Scientist: This site on a GNAT family acetyltransferase sets acidic and basic side chains close beside exposed isoleucines. How does an antibody Fv cover the greasy parts without stranding the charges?

The target is: MIRKVSIKDAKYLRDITAEELGYDVTLEFMERQIKKLVVDEEKHFIIVYEKEEIGIPIGYVHAELYESIYSEPMFNVLGLAVTKHCQTSGVGRALMEALEEEAKRRNLIGIRLNSSEKRMNAHQFYEHIGYISDKKQKRFLKVF

The starting Fv is: VH: QITLKESGPTLVKPTQTLTLTCTVSGFSLTDFGVHWIRQPPGKALEWLGVILTNGKTHYNAAFMSRLTITKDNSKNQVVLTMNNMDPVDTATYYCARLLFVEDDGSYWGQGTLVTVSS VL: DIQMTQSPSSLSASVGDRVTITCKASQDVYIWLAWYQQKPGKAPKLLIYDATSRATGVPDRFSGSGYGTDFTFTISSLQPEDIATYFCQQLDKTPFTFGQGTKLEIK

Predicted structure:
Amino acid sequence: MIRKVSIKDAKYLRDITAEELGYDVTLEFMERQIKKLVVDEEKHFIIVYEKEEIGIPIGYVHAELYESIYSEPMFNVLGLAVTKHCQTSGVGRALMEALEEEAKRRNLIGIRLNSSEKRMNAHQFYEHIGYISDKKQKRFLKVF
Amino acid sequence: QITLKESGPTLVKPTQTLTLTCTVSGFSLTDFGVHWIRQPPGKALEWLGVILTNGKTHYNAAFMSRLTITKDNSKNQVVLTMNNMDPVDTATYYCARLLFVEDDGSYWGQGTLVTVSS
Amino acid sequence: DIQMTQSPSSLSASVGDRVTITCKASQDVYIWLAWYQQKPGKAPKLLIYDATSRATGVPDRFSGSGYGTDFTFTISSLQPEDIATYFCQQLDKTPFTFGQGTKLEIK
């Protein structure tokens, strides 16, 4: 069952994110970020896949509205993660399909994402559900 | 305060139908599913089934042919119906909220002992 | 159905002892395992959920560990009020089966 994220999901999303994406933040940080971001529904779209018998999230997708002075708006996927225990059960596909339905409802022109070169299983997944890998990019970072 | 309370008959004759009502307070049945679990005297707990927020049910296959779980969201009631009772069905019956979303833990009713005998 | 096997079935220990109870699942249940305390005539009380997380209000002498099929419940220093039967339950796949229980007594 797919639904919008709740602040109460934070424990499970923190664990899923740490295990599957490698971003190990505190529960308090995850709670604060979820609370902050969900109030801006135009900018952020966060949905969970719920294990329906007990109502806990086993996967999520987080997208932001992405627009530039030279492109029509689209979703940019910031994170997609499914517990390893459930990765073969179609959860990731269902989450991406729900994201695509929301993009169409908003009249967005598409969905874009970046995926690390090391995430070969993720690349295979996106290609199987119809995404096209069209370029490689270098990431540059400057911290203040 | 979150509470669940089982009510119904405590004595049932073999072949009769058991009907138990779980009355909930402190939460909405539109927000949480409710499980039924039983415990025969001196034995392990047995999970019977669940009714979800949307009214969908999952049943333990061992009881599926004679078990029905229904609810009325406006009355805060969940109803267990079990047909063709047998003396081996003698147990304490519990309704429970097993979901951890609130971080409050699980909540169980006090249980009701149902004796099946002639 | 996923079978849950607890060991031991009964245990006798002294106040202050470290108590360990194990639960083995017949299939991988990931972290979706709970531990309950049940006193005579009472409903089970949740102590541990998601294999390792203490429920609200549960003393820190109670802990859980494990992943997949092998799970352990520990009381770090047994107290007189800890006399009870302890159960595990898997919450991965229906039916959400329970272990047969471990009866804990004080010497």

Colleague: We can compare variants, each made from the best design so far. The effects I describe are what a structure prediction model expects, and real binding may differ. Residues marked heavy or light are the antibody's, and numbering runs sequentially along each chain rather than by an antibody scheme.

Scientist: The first step is light T94P, in CDR-L3. How does it fare?

Colleague: Predicted binding is weaker. Light Thr94 rests against target Glu53, whereas the proline variant cannot be placed reliably. Proline restricts the backbone and may bend the loop unfavorably.

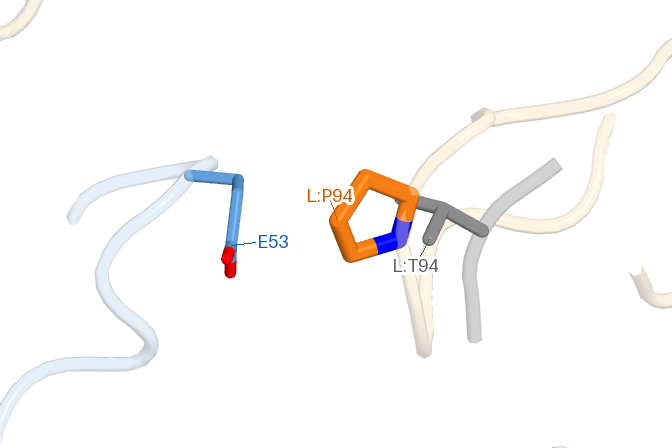
Light T94P near target Glu53, with the old side chain gray, the new one orange and target residues blue. In every panel, a dashed line is a polar contact in that particular model; some don't hold up in repeat predictions, and the text doesn't count them.

Scientist: What about heavy E102M, in CDR-H3?

Colleague: It is inferior by the score. Heavy Glu102 forms a salt bridge with target Lys8. Methionine offers length without charge, and the binding arrangement becomes uncertain, which suggests that the charge pair matters.

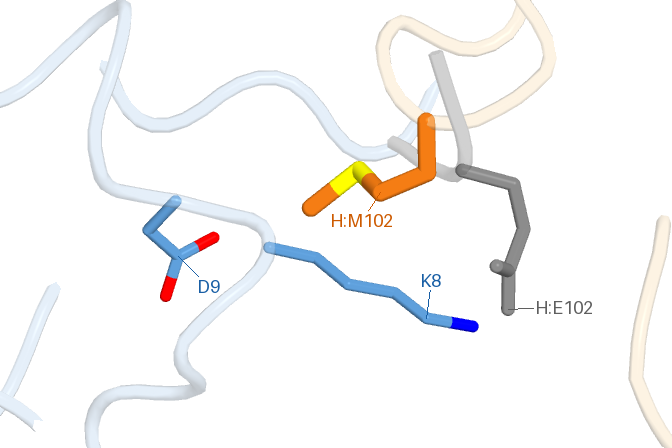
Heavy E102M beside target Lys8 and Asp9.

Scientist: And light W32T, in CDR-L1?

Colleague: That mutation weakens predicted binding. Light Trp32 lies against target Lys51 and Ile56. No dependable structure emerges with threonine, which is probably too small to cover the same surface.

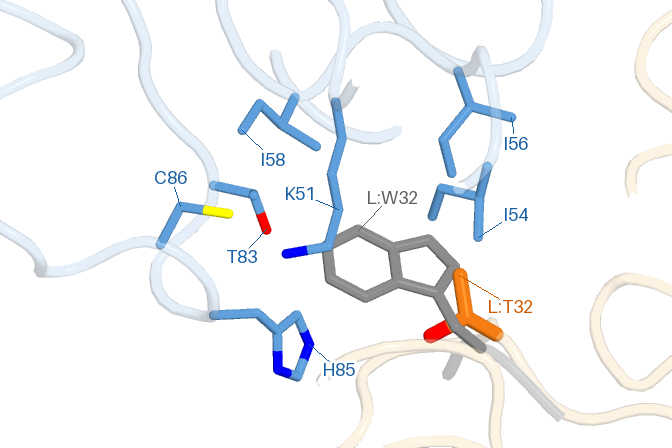
Light W32T among target Lys51, Ile56, His85 and their neighbors.

Scientist: How does heavy L99I, in CDR-H3, compare?

Colleague: By the score, it is inferior. Heavy Leu99 only grazes target Ile54, Gly55 and Ile56, and the variant's placement is unresolved, so the contacts don't explain the loss.

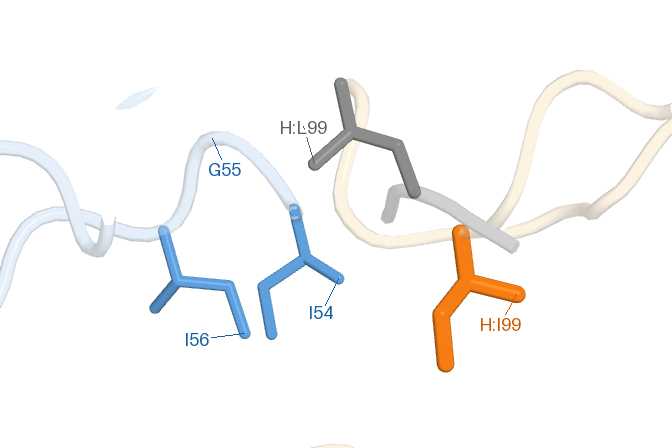
Heavy L99I next to target Ile54, Gly55 and Ile56.

Scientist: What does light Y30D do in CDR-L1?

Colleague: Predicted binding is far weaker. Light Tyr30 hydrogen-bonds to target Glu19 and leans on target His85. The variant has no trustworthy fit, but aspartate removes the ring and could put a negative charge near that glutamate.

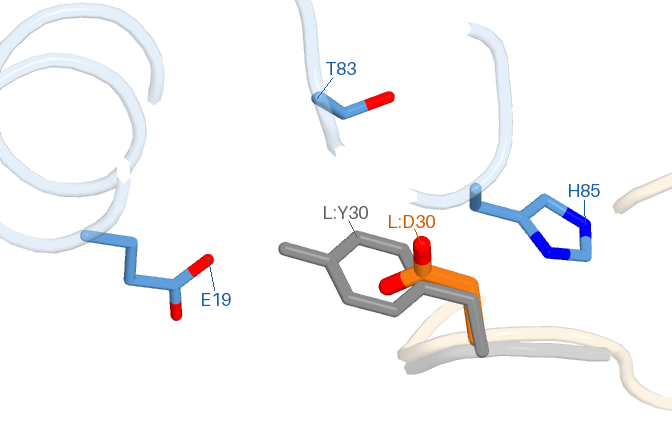
Light Y30D, laid onto the earlier design's pose, with target Glu19, Thr83 and His85.

Scientist: What happens with light W32E?

Colleague: It is far inferior by the score. The ring that meets target Lys51 and Ile56 is gone, and the complex is poorly defined. The nearby lysine apparently cannot compensate, perhaps because burying a carboxylate against isoleucine is costly.

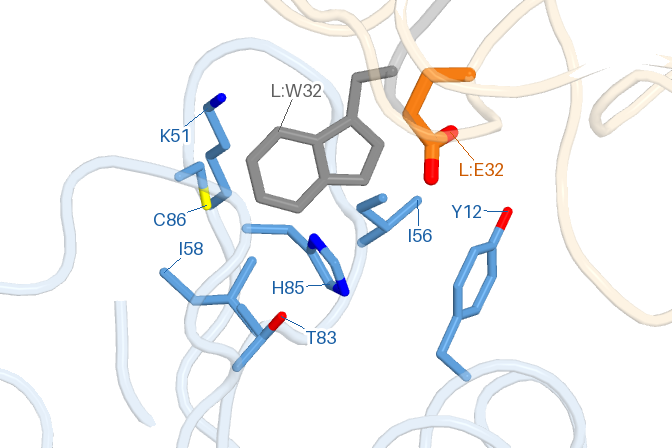
Light W32E with target residues including Lys51, Ile56 and Ile58.

Scientist: And heavy H35R, in CDR-H1?

Colleague: Expected binding is weaker. Heavy His35 brushes target Glu53 and Ile54. Arginine could in principle pair with the glutamate, but the prediction settles on no firm arrangement. There may be too little room.

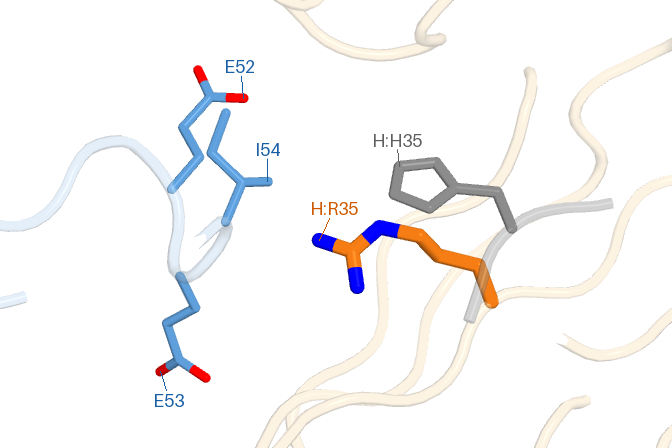
Heavy H35R near target Glu52, Glu53 and Ile54.

Scientist: How about heavy H58Y, in CDR-H2?

Colleague: This variant is inferior by the score, so the start remains the best design so far. Heavy His58 hydrogen-bonds to target Glu52 and sits against target Glu53. Tyrosine's contacts are uncertain, though its longer reach may spoil that geometry.

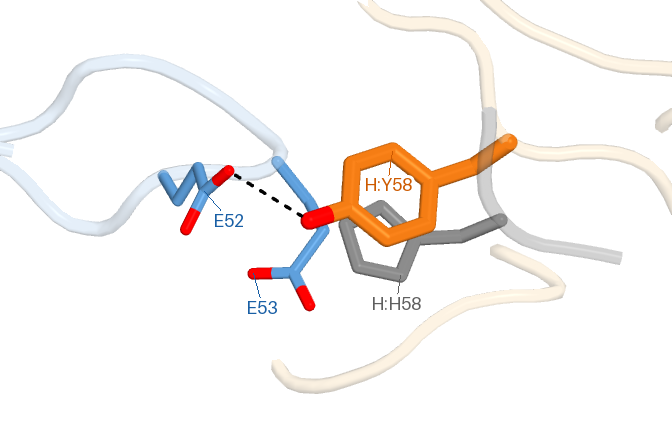
Heavy H58Y beside target Glu52 and Glu53.

Scientist: What comes of heavy F100S, in CDR-H3?

Colleague: Predicted binding is stronger, and the mutation is carried forward. Heavy Phe100 has no consistent target contact, while serine just reaches target Gly55. So faint a touch explains little, but shedding the bulky ring may help the loop settle.

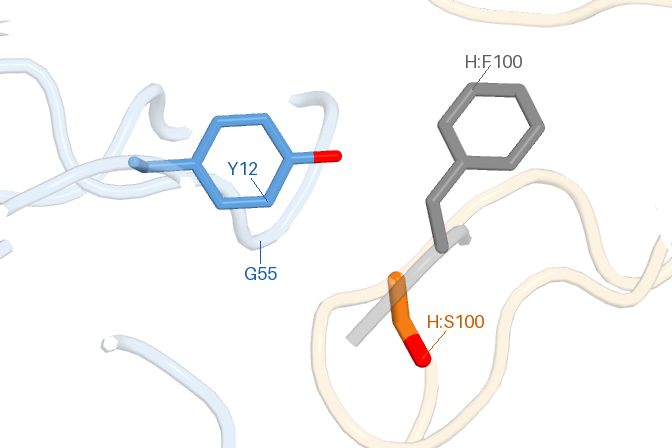
Heavy F100S with target Tyr12 and Gly55.

Scientist: And heavy D104Y, in the same loop?

Colleague: It is superior by the score and joins heavy Ser100 in the best design so far. The aspartate has no stable partner on the target. Tyrosine hydrogen-bonds to the backbone of target Lys8 and lies against target Lys11 and Tyr12, so both its hydroxyl and its ring seem useful along this helix. Elsewhere, light Tyr30 gains a hydrogen bond to target Thr83.

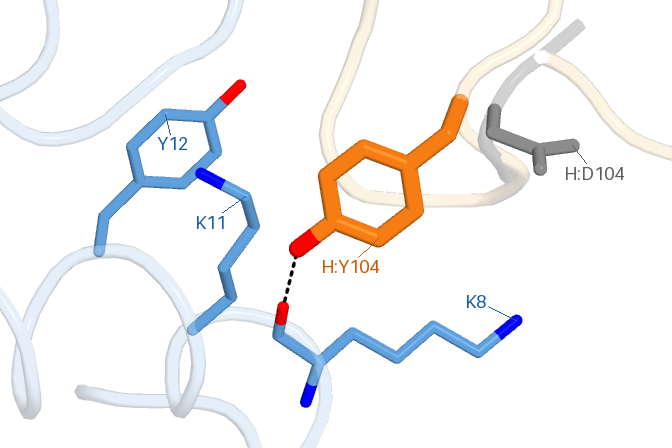
Heavy D104Y alongside target Lys8, Lys11 and Tyr12.

Scientist: The next step combines heavy G33A in CDR-H1 with light I31R in CDR-L1. What is the result?

Colleague: Together they strengthen predicted binding, and both are kept. Neither original residue engages the target steadily. Heavy Ala33 now skims target Glu53, while light Arg31 forms salt bridges with target Asp15 and Glu19.

The surroundings shift too. Heavy His35 and Leu52 gain packing against target Glu53, and heavy Leu99 makes a backbone-to-backbone hydrogen bond with target Gly55. Packing is lost between heavy Lys56 and target Glu52 and between heavy Leu98 and target Ile54, as is the salt bridge from light Asp92 to target Lys51. The arginine's charge pairing is a plausible contributor, but neither mutation is tested alone, so neither can take the credit.

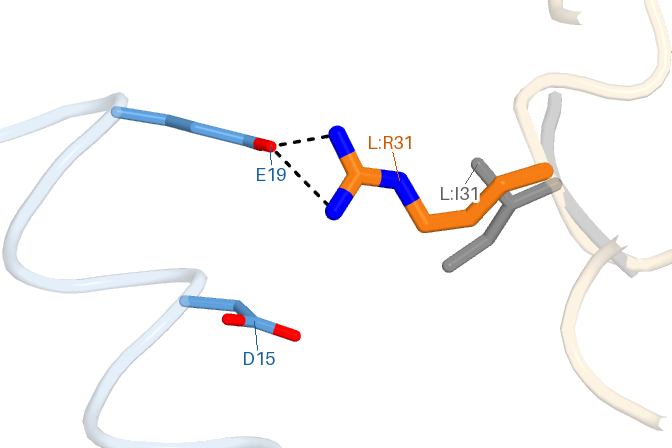
Light I31R with target Asp15 and Glu19.

Scientist: Where does light Y30W stand?

Colleague: Predicted binding is about the same, so tyrosine stays. Tryptophan still covers target Thr83 and His85 but lacks the hydrogen bonds to target Glu19 and Thr83, and light Asp28 loses contact with target His85. Those bonds appear dispensable when a large ring supplies the packing.

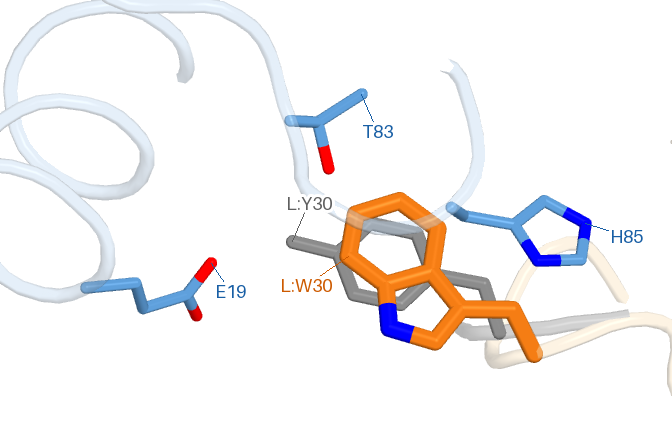
Light Y30W near target Glu19, Thr83 and His85.

Scientist: What does light Y30D do in this background?

Colleague: The variant is inferior by the score and is set aside. Aspartate still touches target His85, but loses both hydrogen bonds and the packing against target Thr83. Light Arg31 also loses its salt bridge to target Asp15. Taken together, the variants suggest that this position prefers an aromatic ring to a short acid.

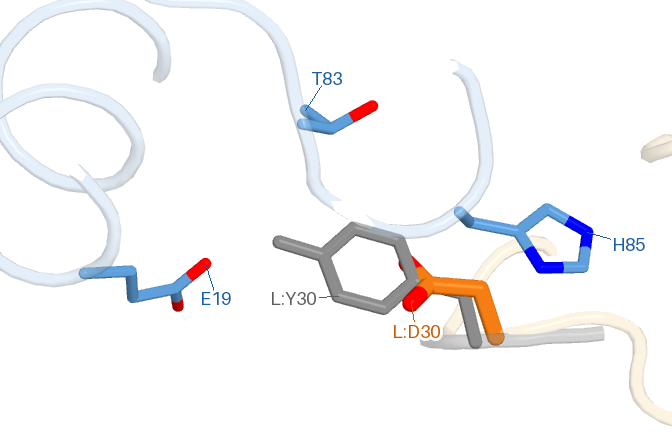
Light Y30D beside target Glu19, Thr83 and His85.

Scientist: And heavy L99F?

Colleague: It is roughly level by the score, and leucine stays. Phenylalanine keeps the contact with target Ile56 but loses the backbone hydrogen bond to target Gly55. The earlier trouble with isoleucine may therefore lie in its branching next to the backbone, although the backgrounds differ.

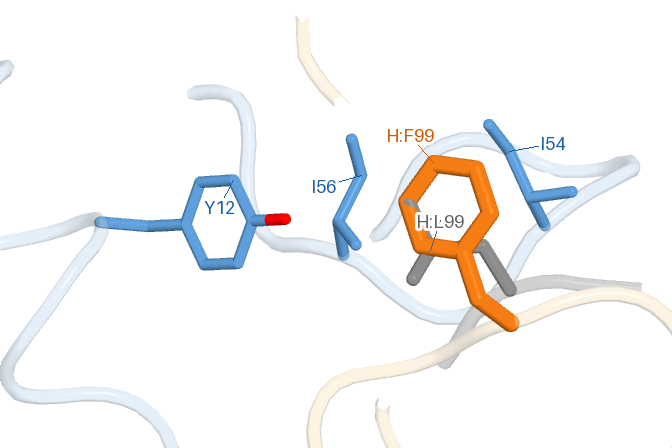
Heavy L99F with target Tyr12, Ile54 and Ile56.

Scientist: Which design ranks highest overall?

Colleague: The one carrying heavy G33A, F100S and D104Y with light I31R. Its predicted binding is far stronger than the start's, and its interface is modelled with confidence.

Its sequence is: VH: QITLKESGPTLVKPTQTLTLTCTVSGFSLTDFAVHWIRQPPGKALEWLGVILTNGKTHYNAAFMSRLTITKDNSKNQVVLTMNNMDPVDTATYYCARLLSVEDYGSYWGQGTLVTVSS VL: DIQMTQSPSSLSASVGDRVTITCKASQDVYRWLAWYQQKPGKAPKLLIYDATSRATGVPDRFSGSGYGTDFTFTISSLQPEDIATYFCQQLDKTPFTFGQGTKLEIK

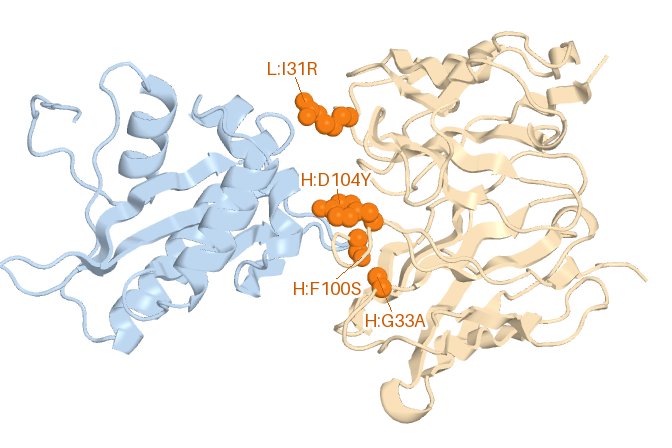
The whole final complex, with the target pale blue, the binder pale orange and side chains that differ from the start as orange spheres.

Scientist: So what does this target want from a binder?

Colleague: The predictions favor aromatic packing flanked by matched charges. Light Trp32 spreads across target Lys51, Ile56, Ile58, Thr83, His85 and Cys86. Light position 30 takes tyrosine or tryptophan, and heavy Tyr104 covers target Lys11 and Tyr12. Heavy Glu102 and light Asp50 supply acids for target Lys8 and Lys11, respectively. Light Arg31, kept together with heavy Ala33, meets target Asp15 and Glu19.

Along the target loop from Glu52 to Ile56, fit seems to matter most. The favored residues there are histidine at heavy 35 and 58, leucine or phenylalanine at heavy 99, a small serine at heavy 100 and threonine at light 94.

The predictions argue against replacing the rings at light 30 and 32 with small or acidic residues, or removing the charge at heavy 102. They also disfavor proline at light 94, isoleucine at heavy 99, arginine at heavy 35 and tyrosine at heavy 58.